Substitutions in a nanobody designed against a WhiB family regulator

The starting design is a nanobody modelled against a Streptomyces WhiB family transcriptional regulator, or possibly one domain of it. All structures and binding effects here are computed, and none is measured.

Target sequence: MTAVETLLRRYDDALEAVTDEDMVAWCATSDPAAFHPDHVSGLNVAPYGDERIALRVCAGCPLTGPCLIQEFREVQSADDIKGVRGGLRQSERRALYAALAERGQQ

Starting nanobody: QVQLVESGGGSAQPGGSLRLSCAVSGSDPDILLIGWFRQAPGKQRELVARIDEPIPGINYADSVKGRFTISRDNGWNTVYLQSNSLKPEDSAVYYCNVLFNDIDKKKARRYWGQGTQVTVSS

Predicted complex (target, then binder):
Amino acid sequence: MTAVETLLRRYDDALEAVTDEDMVAWCATSDPAAFHPDHVSGLNVAPYGDERIALRVCAGCPLTGPCLIQEFREVQSADDIKGVRGGLRQSERRALYAALAERGQQ
Amino acid sequence: QVQLVESGGGSAQPGGSLRLSCAVSGSDPDILLIGWFRQAPGKQRELVARIDEPIPGINYADSVKGRFTISRDNGWNTVYLQSNSLKPEDSAVYYCNVLFNDIDKKKARRYWGQGTQVTVSS
């Protein structure tokens, strides 16, 4: 399974994880600045430093799906995708955004 | 609160068509996704079709691609599932579903309709 195929599955699973009860984001009490790391890793490189720390705040968050959808509604292109959001780093969300747009054309 | 009312279910012959409707009430700015799921007796609930606005568009289950079409009207208060070329395997209770996302409160949840029965005779 390719990295992009894994991201698509994680996205679909994250949407399926939202229940019929109110669920609260894990980052609700976090400092927003923590989600704009100085380091940005490429898709084939393991995250490290402040990017990895930001990713841990989102790890296992039940609302990563809604968080990702909301960002994708707000941006005009993949270039607008920055920082860490929805449990994914910038390179992963840019790849996911492109893959979802391609899937929606089919 | 968001409320959903399904309609349009019923009986069909193989090869026939039914049009399911879902009237959505409640807070509209916070609705991210609208979709249809179905559950046959003894089976788990499965996705049929979902509108993911504005990206990534529309997602269909492989079993219904080319036969079912999800759409919404200009008022965006009603979502439809046009179910063509129906098969006995399509028999199930069909549920409308929305994903509600309150960004300001950093909360989300799903809301489900009561379900509408679709029965395709063998």

Numbering is sequential along each chain rather than by an antibody scheme. The binder's CDR3 runs along the target's Val18–Ala28 loop, making backbone hydrogen bonds. CDR1 rests on target helices at Leu15, Pro66, Ile69 and Arg73, while CDR2 reaches target Tyr11, Asp12, Tyr97 and Leu100. Each round modifies the parent sequence, the best design so far, and is compared with it.

Round 1. L32A/A108I/R110N is strongly disfavored by the calculation. In the parent, CDR1 Leu32 covers target Pro66, Ile69 and Arg73, CDR3 Ala108 nestles against target Leu63 and Pro66, and Arg110 bonds to the target loop. The variant has no reliable placement. Lost packing, crowding and broken hydrogen bonds could each contribute.

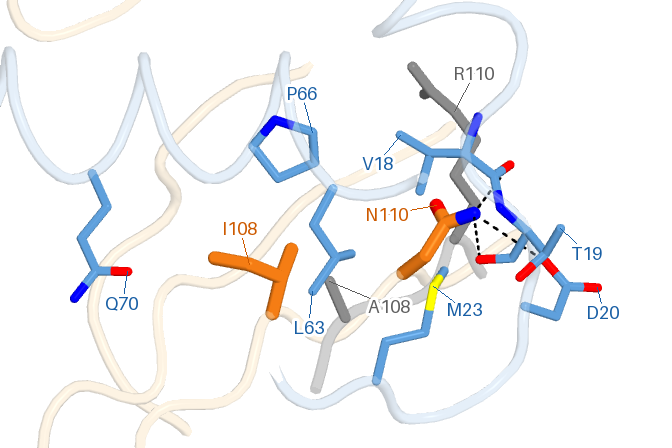
A108I and R110N near target Val18, Thr19, Met23, Leu63 and Pro66, with old side chains gray, new ones orange and target residues blue. Throughout, dashed lines are the polar contacts of just the one model drawn; the text goes by what most predictions agree on, which may be fewer bonds.

Round 2. L33R, in CDR1, is expected to reduce affinity sharply. Leu33 lies against target Leu15, whereas the arginine variant finds no dependable binding arrangement. A long, charged side chain probably suits this hydrophobic contact poorly.

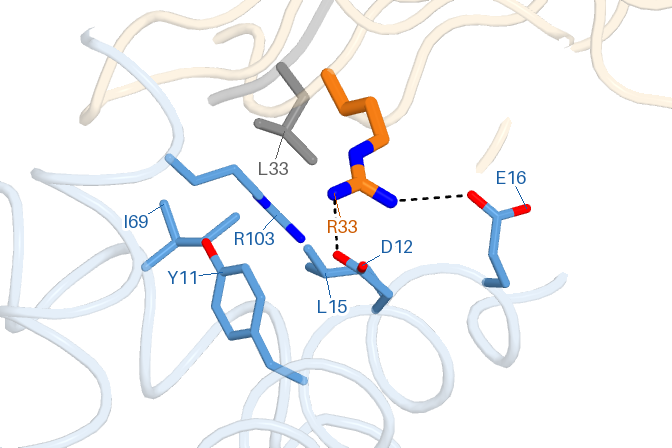
L33R near target Asp12, Leu15, Glu16 and Ile69.

Round 3. K106R, in CDR3, leaves predicted affinity essentially unchanged. Arginine keeps lysine's backbone hydrogen bond with target Ala25 and its contact with Ala28. It also bonds to the Cys27 backbone, with no evident benefit, and is not retained.

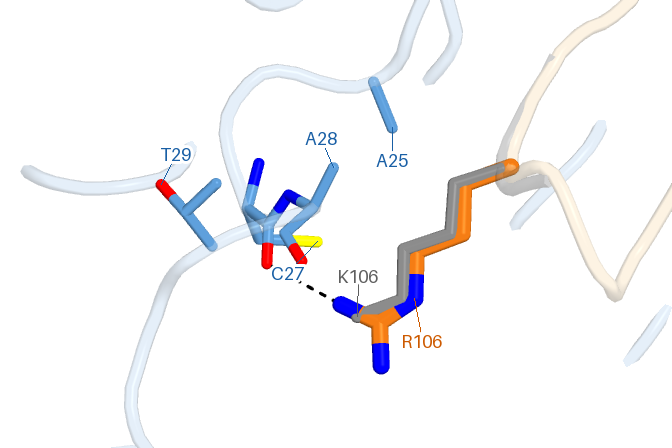
K106R beside target Ala25, Cys27 and Ala28.

Round 4. R109Y is computed to be highly unfavorable. CDR3 Arg109 hydrogen-bonds to the backbone of target Asp20 and lies along Asp20, Glu21 and Asp22. With tyrosine the complex is uncertain, plausibly because a neutral ring cannot replace a flexible cation on this acidic stretch.

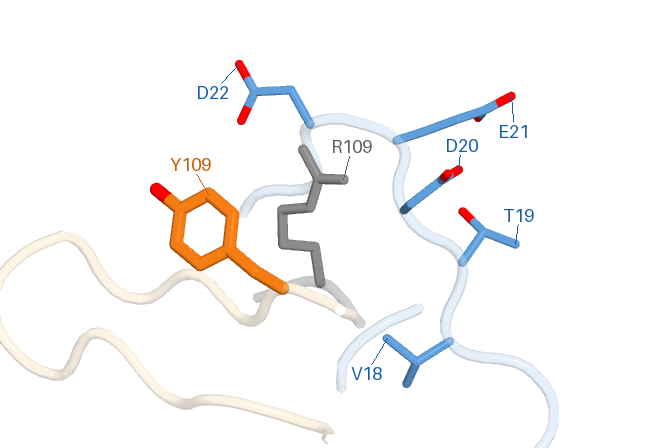
R109Y beside target Asp20, Glu21 and Asp22.

Round 5. P56N, in CDR2, is about neutral in the calculation. Asparagine keeps proline's contact with target Leu100 but loses Tyr11. Possibly in compensation, binder Pro29 gains a backbone hydrogen bond to target Arg73, and binder Ile55 reaches target Phe72. The parent stays.

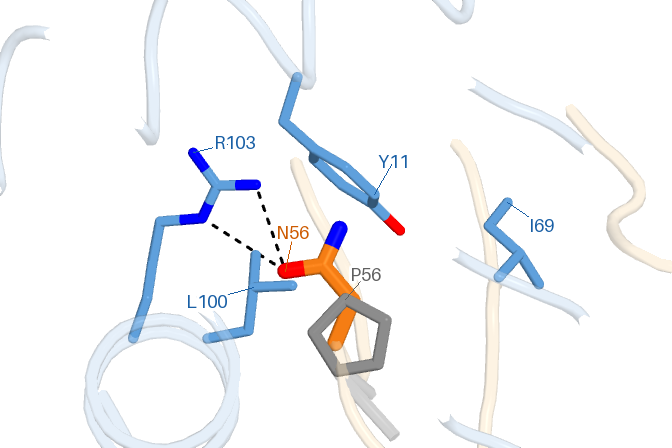
P56N near target Tyr11 and Leu100.

Round 6. The calculation heavily disfavors D52E/R109F/R110N, and no credible complex emerges. CDR2 Asp52 only grazes target Tyr11 in the parent, so removing both loop-binding CDR3 arginines is the likelier cause, though the effects are not separated.

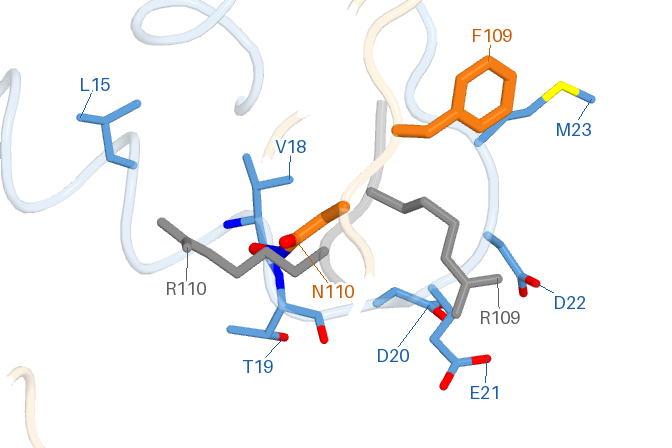
R109F and R110N along target Val18 to Asp22.

Round 7. R110N alone is expected to reduce affinity greatly. Arg110 hydrogen-bonds to the backbone of target Leu15 and Val18, packs against Val18 and pairs its own backbone with Thr19. The variant cannot be placed reliably, perhaps because asparagine lacks the reach and charge to engage those carbonyls. This substitution could by itself account for rounds 1 and 6.

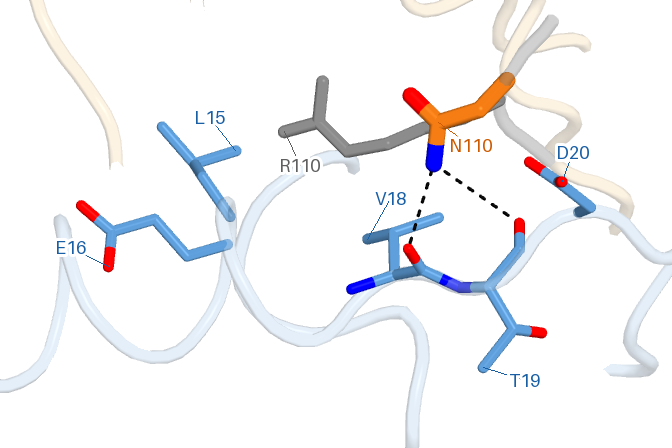
R110N near target Leu15, Val18 and Thr19.

Round 8. N101G makes no appreciable difference to computed affinity. CDR3 Asn101 only brushes target Pro66 and Gln70, so glycine probably gives up little. Binder Ile55 and Asn59 gain contacts with target Leu100 and Arg103, respectively, while binder Arg110 stops packing on target Val18. Asn101 is kept.

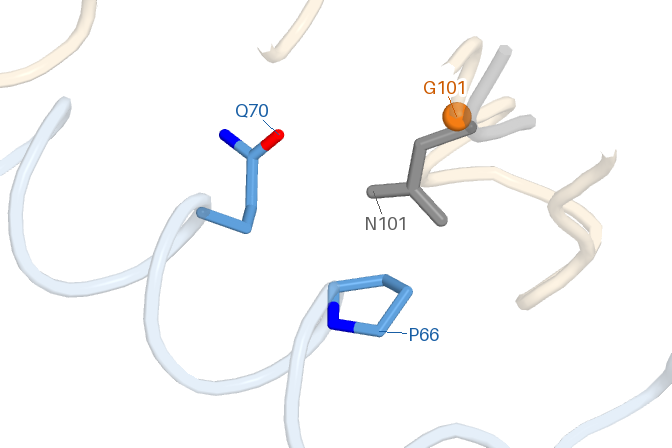
N101G near target Pro66 and Gln70.

Round 9. L32I, in CDR1, is favored by the calculation. Isoleucine meets the same target residues as leucine: Pro66, Ile69 and Arg73. Elsewhere, binder Ile55 gains target Leu100 and Ala101, while binder Arg109 and Arg110 lose packing on target Glu21 and Val18, respectively. The β-branched side chain may seat the binder better, though the contacts do not establish why. This becomes the parent sequence.

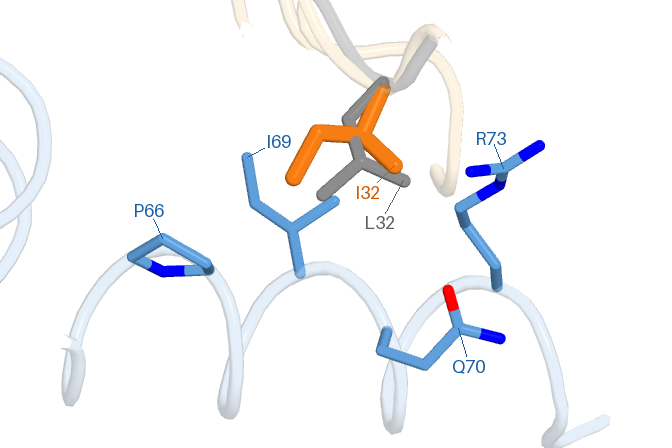
L32I against target Pro66, Ile69 and Arg73.

Round 10. F100L, in CDR3, is computed to be roughly neutral. Neither side chain contacts the target steadily. Binder Asn101 gains a hydrogen bond to target Gln70, and binder Arg109 a salt bridge with target Asp22, without a net gain. Phe100 stays.

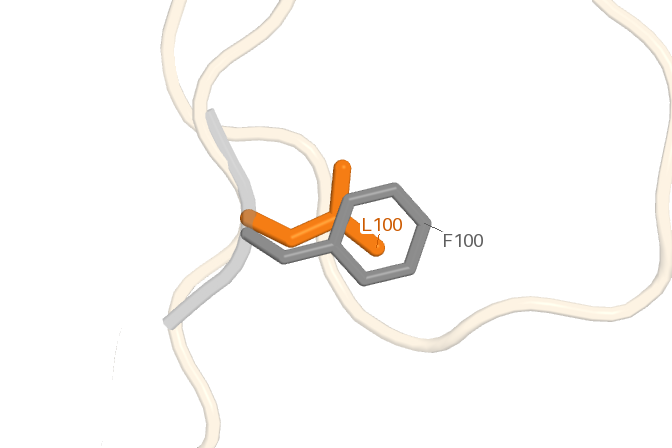
F100L, with no target residue close enough to draw.

Round 11. I31V/I58Y/K106R is expected to reduce affinity. CDR1 Val31 loses isoleucine's faint contact with target Arg73, CDR2 Tyr58 only skims target Arg103 and Gly104, and Arg106 repeats lysine's contacts. Binder Asp52 trades its hydrogen bond to target Tyr11 for a salt bridge with Arg103. These shifts single out no cause, and the set is dropped.

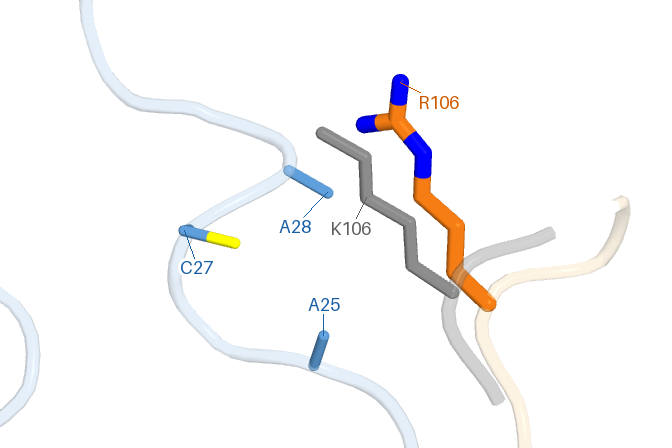
K106R beside target Ala25, Cys27 and Ala28.

Round 12. R110M is computed to be very unfavorable, leaving no trustworthy binding geometry. Methionine is long and flexible, but its side chain cannot donate hydrogen bonds to the backbone of target Leu15 and Val18. Together with round 7, this suggests that the site needs both reach and a charged donor.

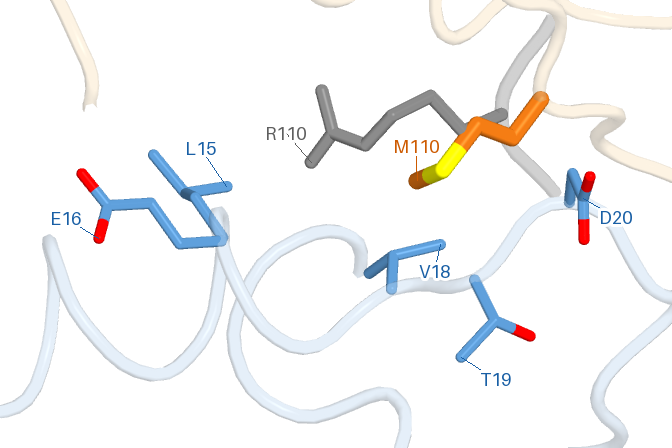
R110M, overlaid on the earlier design's pose, near target Leu15, Val18 and Thr19.

Round 13. The calculation disfavors P56Q. In this parent, Pro56 packs against target Gly104, which glutamine scarcely reaches. Binder Pro54 and Ile55 also lose target Phe72 and Ala101, respectively. Since asparagine was tolerated on the earlier parent, glutamine's extra length may matter more than the loss of proline.

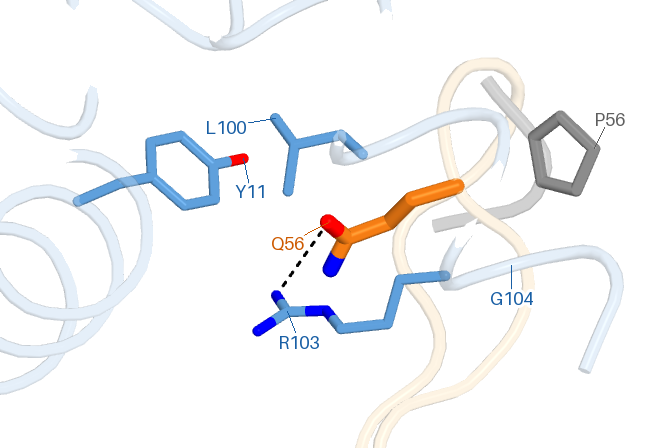
P56Q near target Leu100, Arg103 and Gly104.

Round 14. L33M/R50F/L99I is expected to reduce affinity severely, and its placement is unresolved. It reshapes the hydrophobic contacts of Leu33 with target Leu15 and of CDR3 Leu99 with target Val18. It also removes the salt bridge from CDR2 Arg50 to target Asp12. Any of these could be responsible.

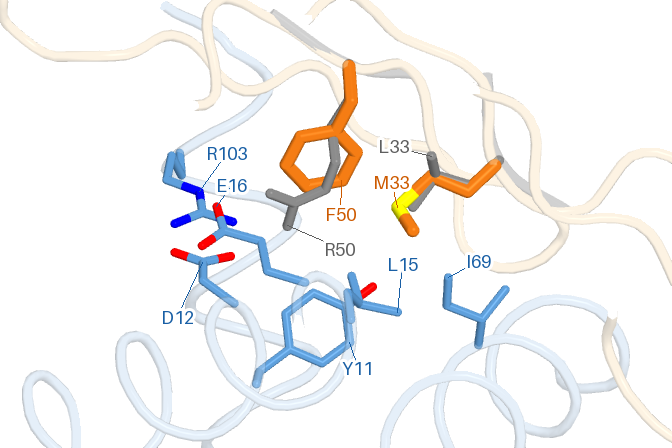
L33M and R50F, overlaid on the earlier design's pose, near target Asp12, Leu15 and Arg103.

Round 15. K106I/R109Y/R110Y is strongly disfavored by the calculation, with no convincing complex. Neutral side chains replace CDR3 cations along the target's acidic loop. R109Y was already damaging alone and Arg110 is lost too, so little can be inferred about Ile106.

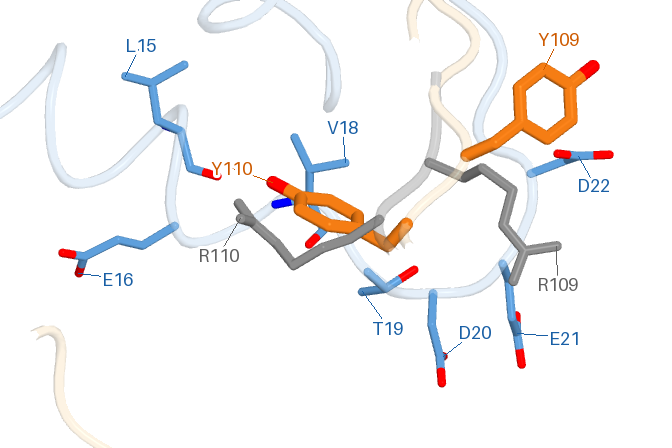
R109Y and R110Y, overlaid on the earlier design's pose, along target Leu15 to Asp22.

Round 16. L33R, now alongside Ile32, is again computed to be highly unfavorable. The binder has no settled position, reinforcing the inference that target Leu15 needs a nonpolar partner.

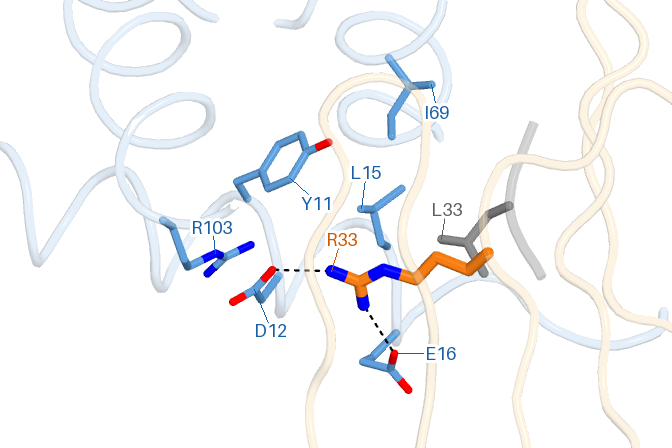
L33R near target Leu15, Glu16 and Ile69.

Round 17. For L33T/D52P/K107G, the calculation is strongly unfavorable and gives no reliable arrangement. Threonine shortens the side chain facing target Leu15, proline removes Asp52's bond to target Tyr11, and glycine strips the CDR3 side chain resting on target Val24. Proline and glycine may also disturb their loops, but no cause is isolated.

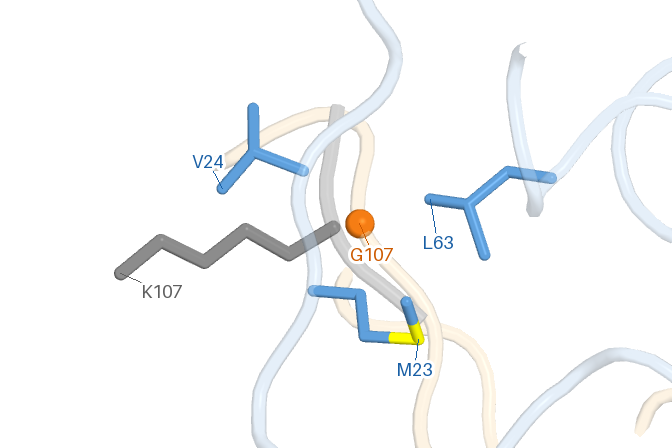
K107G near target Met23, Val24 and Leu63.

Round 18. D52A/I58Y/K106R is expected to enhance affinity. Ala52 gives up the bond to target Tyr11. Where Ile58 had no steady contact, Tyr58 pairs its backbone with target Gly104 and packs against Gly104 and Gln106. Arg106 adds a bond to the target Cys27 backbone. Binder Leu33 gains target Ile69 and binder Arg50 a salt bridge to target Glu16, while binder Pro54 loses target Phe72 and Arg73. Round 11 shared I58Y/K106R, so removing Asp52 may let CDR2 settle differently, but keeping Ile31 could also matter. The whole set is carried forward.

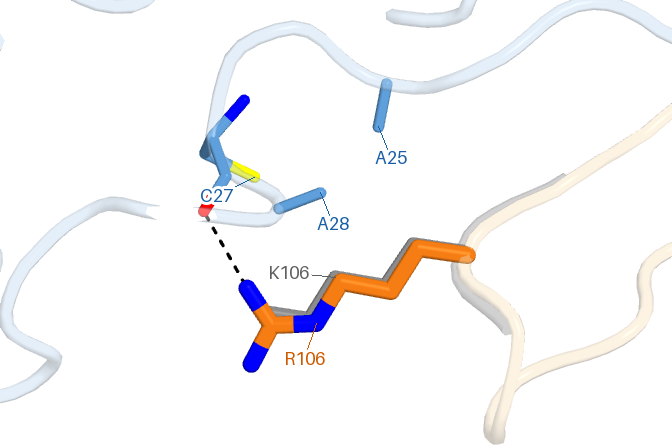
K106R beside target Ala25, Cys27 and Ala28.

The best design overall is L32I/D52A/I58Y/K106R. The calculation favors it greatly over the start, with moderate confidence in the modelled interface.

Final sequence: QVQLVESGGGSAQPGGSLRLSCAVSGSDPDIILIGWFRQAPGKQRELVARIAEPIPGYNYADSVKGRFTISRDNGWNTVYLQSNSLKPEDSAVYYCNVLFNDIDKRKARRYWGQGTQVTVSS

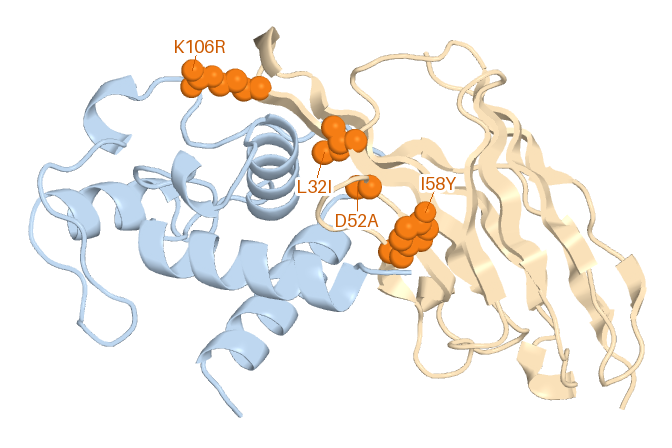
The final complex, with the target pale blue, the binder pale orange and side chains that differ from the start as orange spheres.

The predictions favor a binder that follows the target's acidic loop with backbone hydrogen bonds from CDR3 positions 106, 108 and 110. Arginine is preferred at 109 and 110, apparently as a long, charged donor to backbone carbonyls, while lysine or arginine serves at 106. On the helices, they favor aliphatic side chains: Ile32 against target Pro66, Ile69 and Arg73, and Leu33 against target Leu15. Binder Arg50 pairs with target Asp12 and Glu16, and binder Ile55 and Pro56 cover the surface around target Tyr97 and Leu100, although positions 50 and 55 are never varied alone. Tyr58 at target Gly104 is supported only in combination with Ala52 and Arg106.

The calculations argue against arginine at binder position 33, glutamine at 56, tyrosine at 109, and asparagine or methionine at 110. Positions 100 and 101 tolerate the substitutions tried, and an added hydrogen bond does not by itself raise predicted affinity.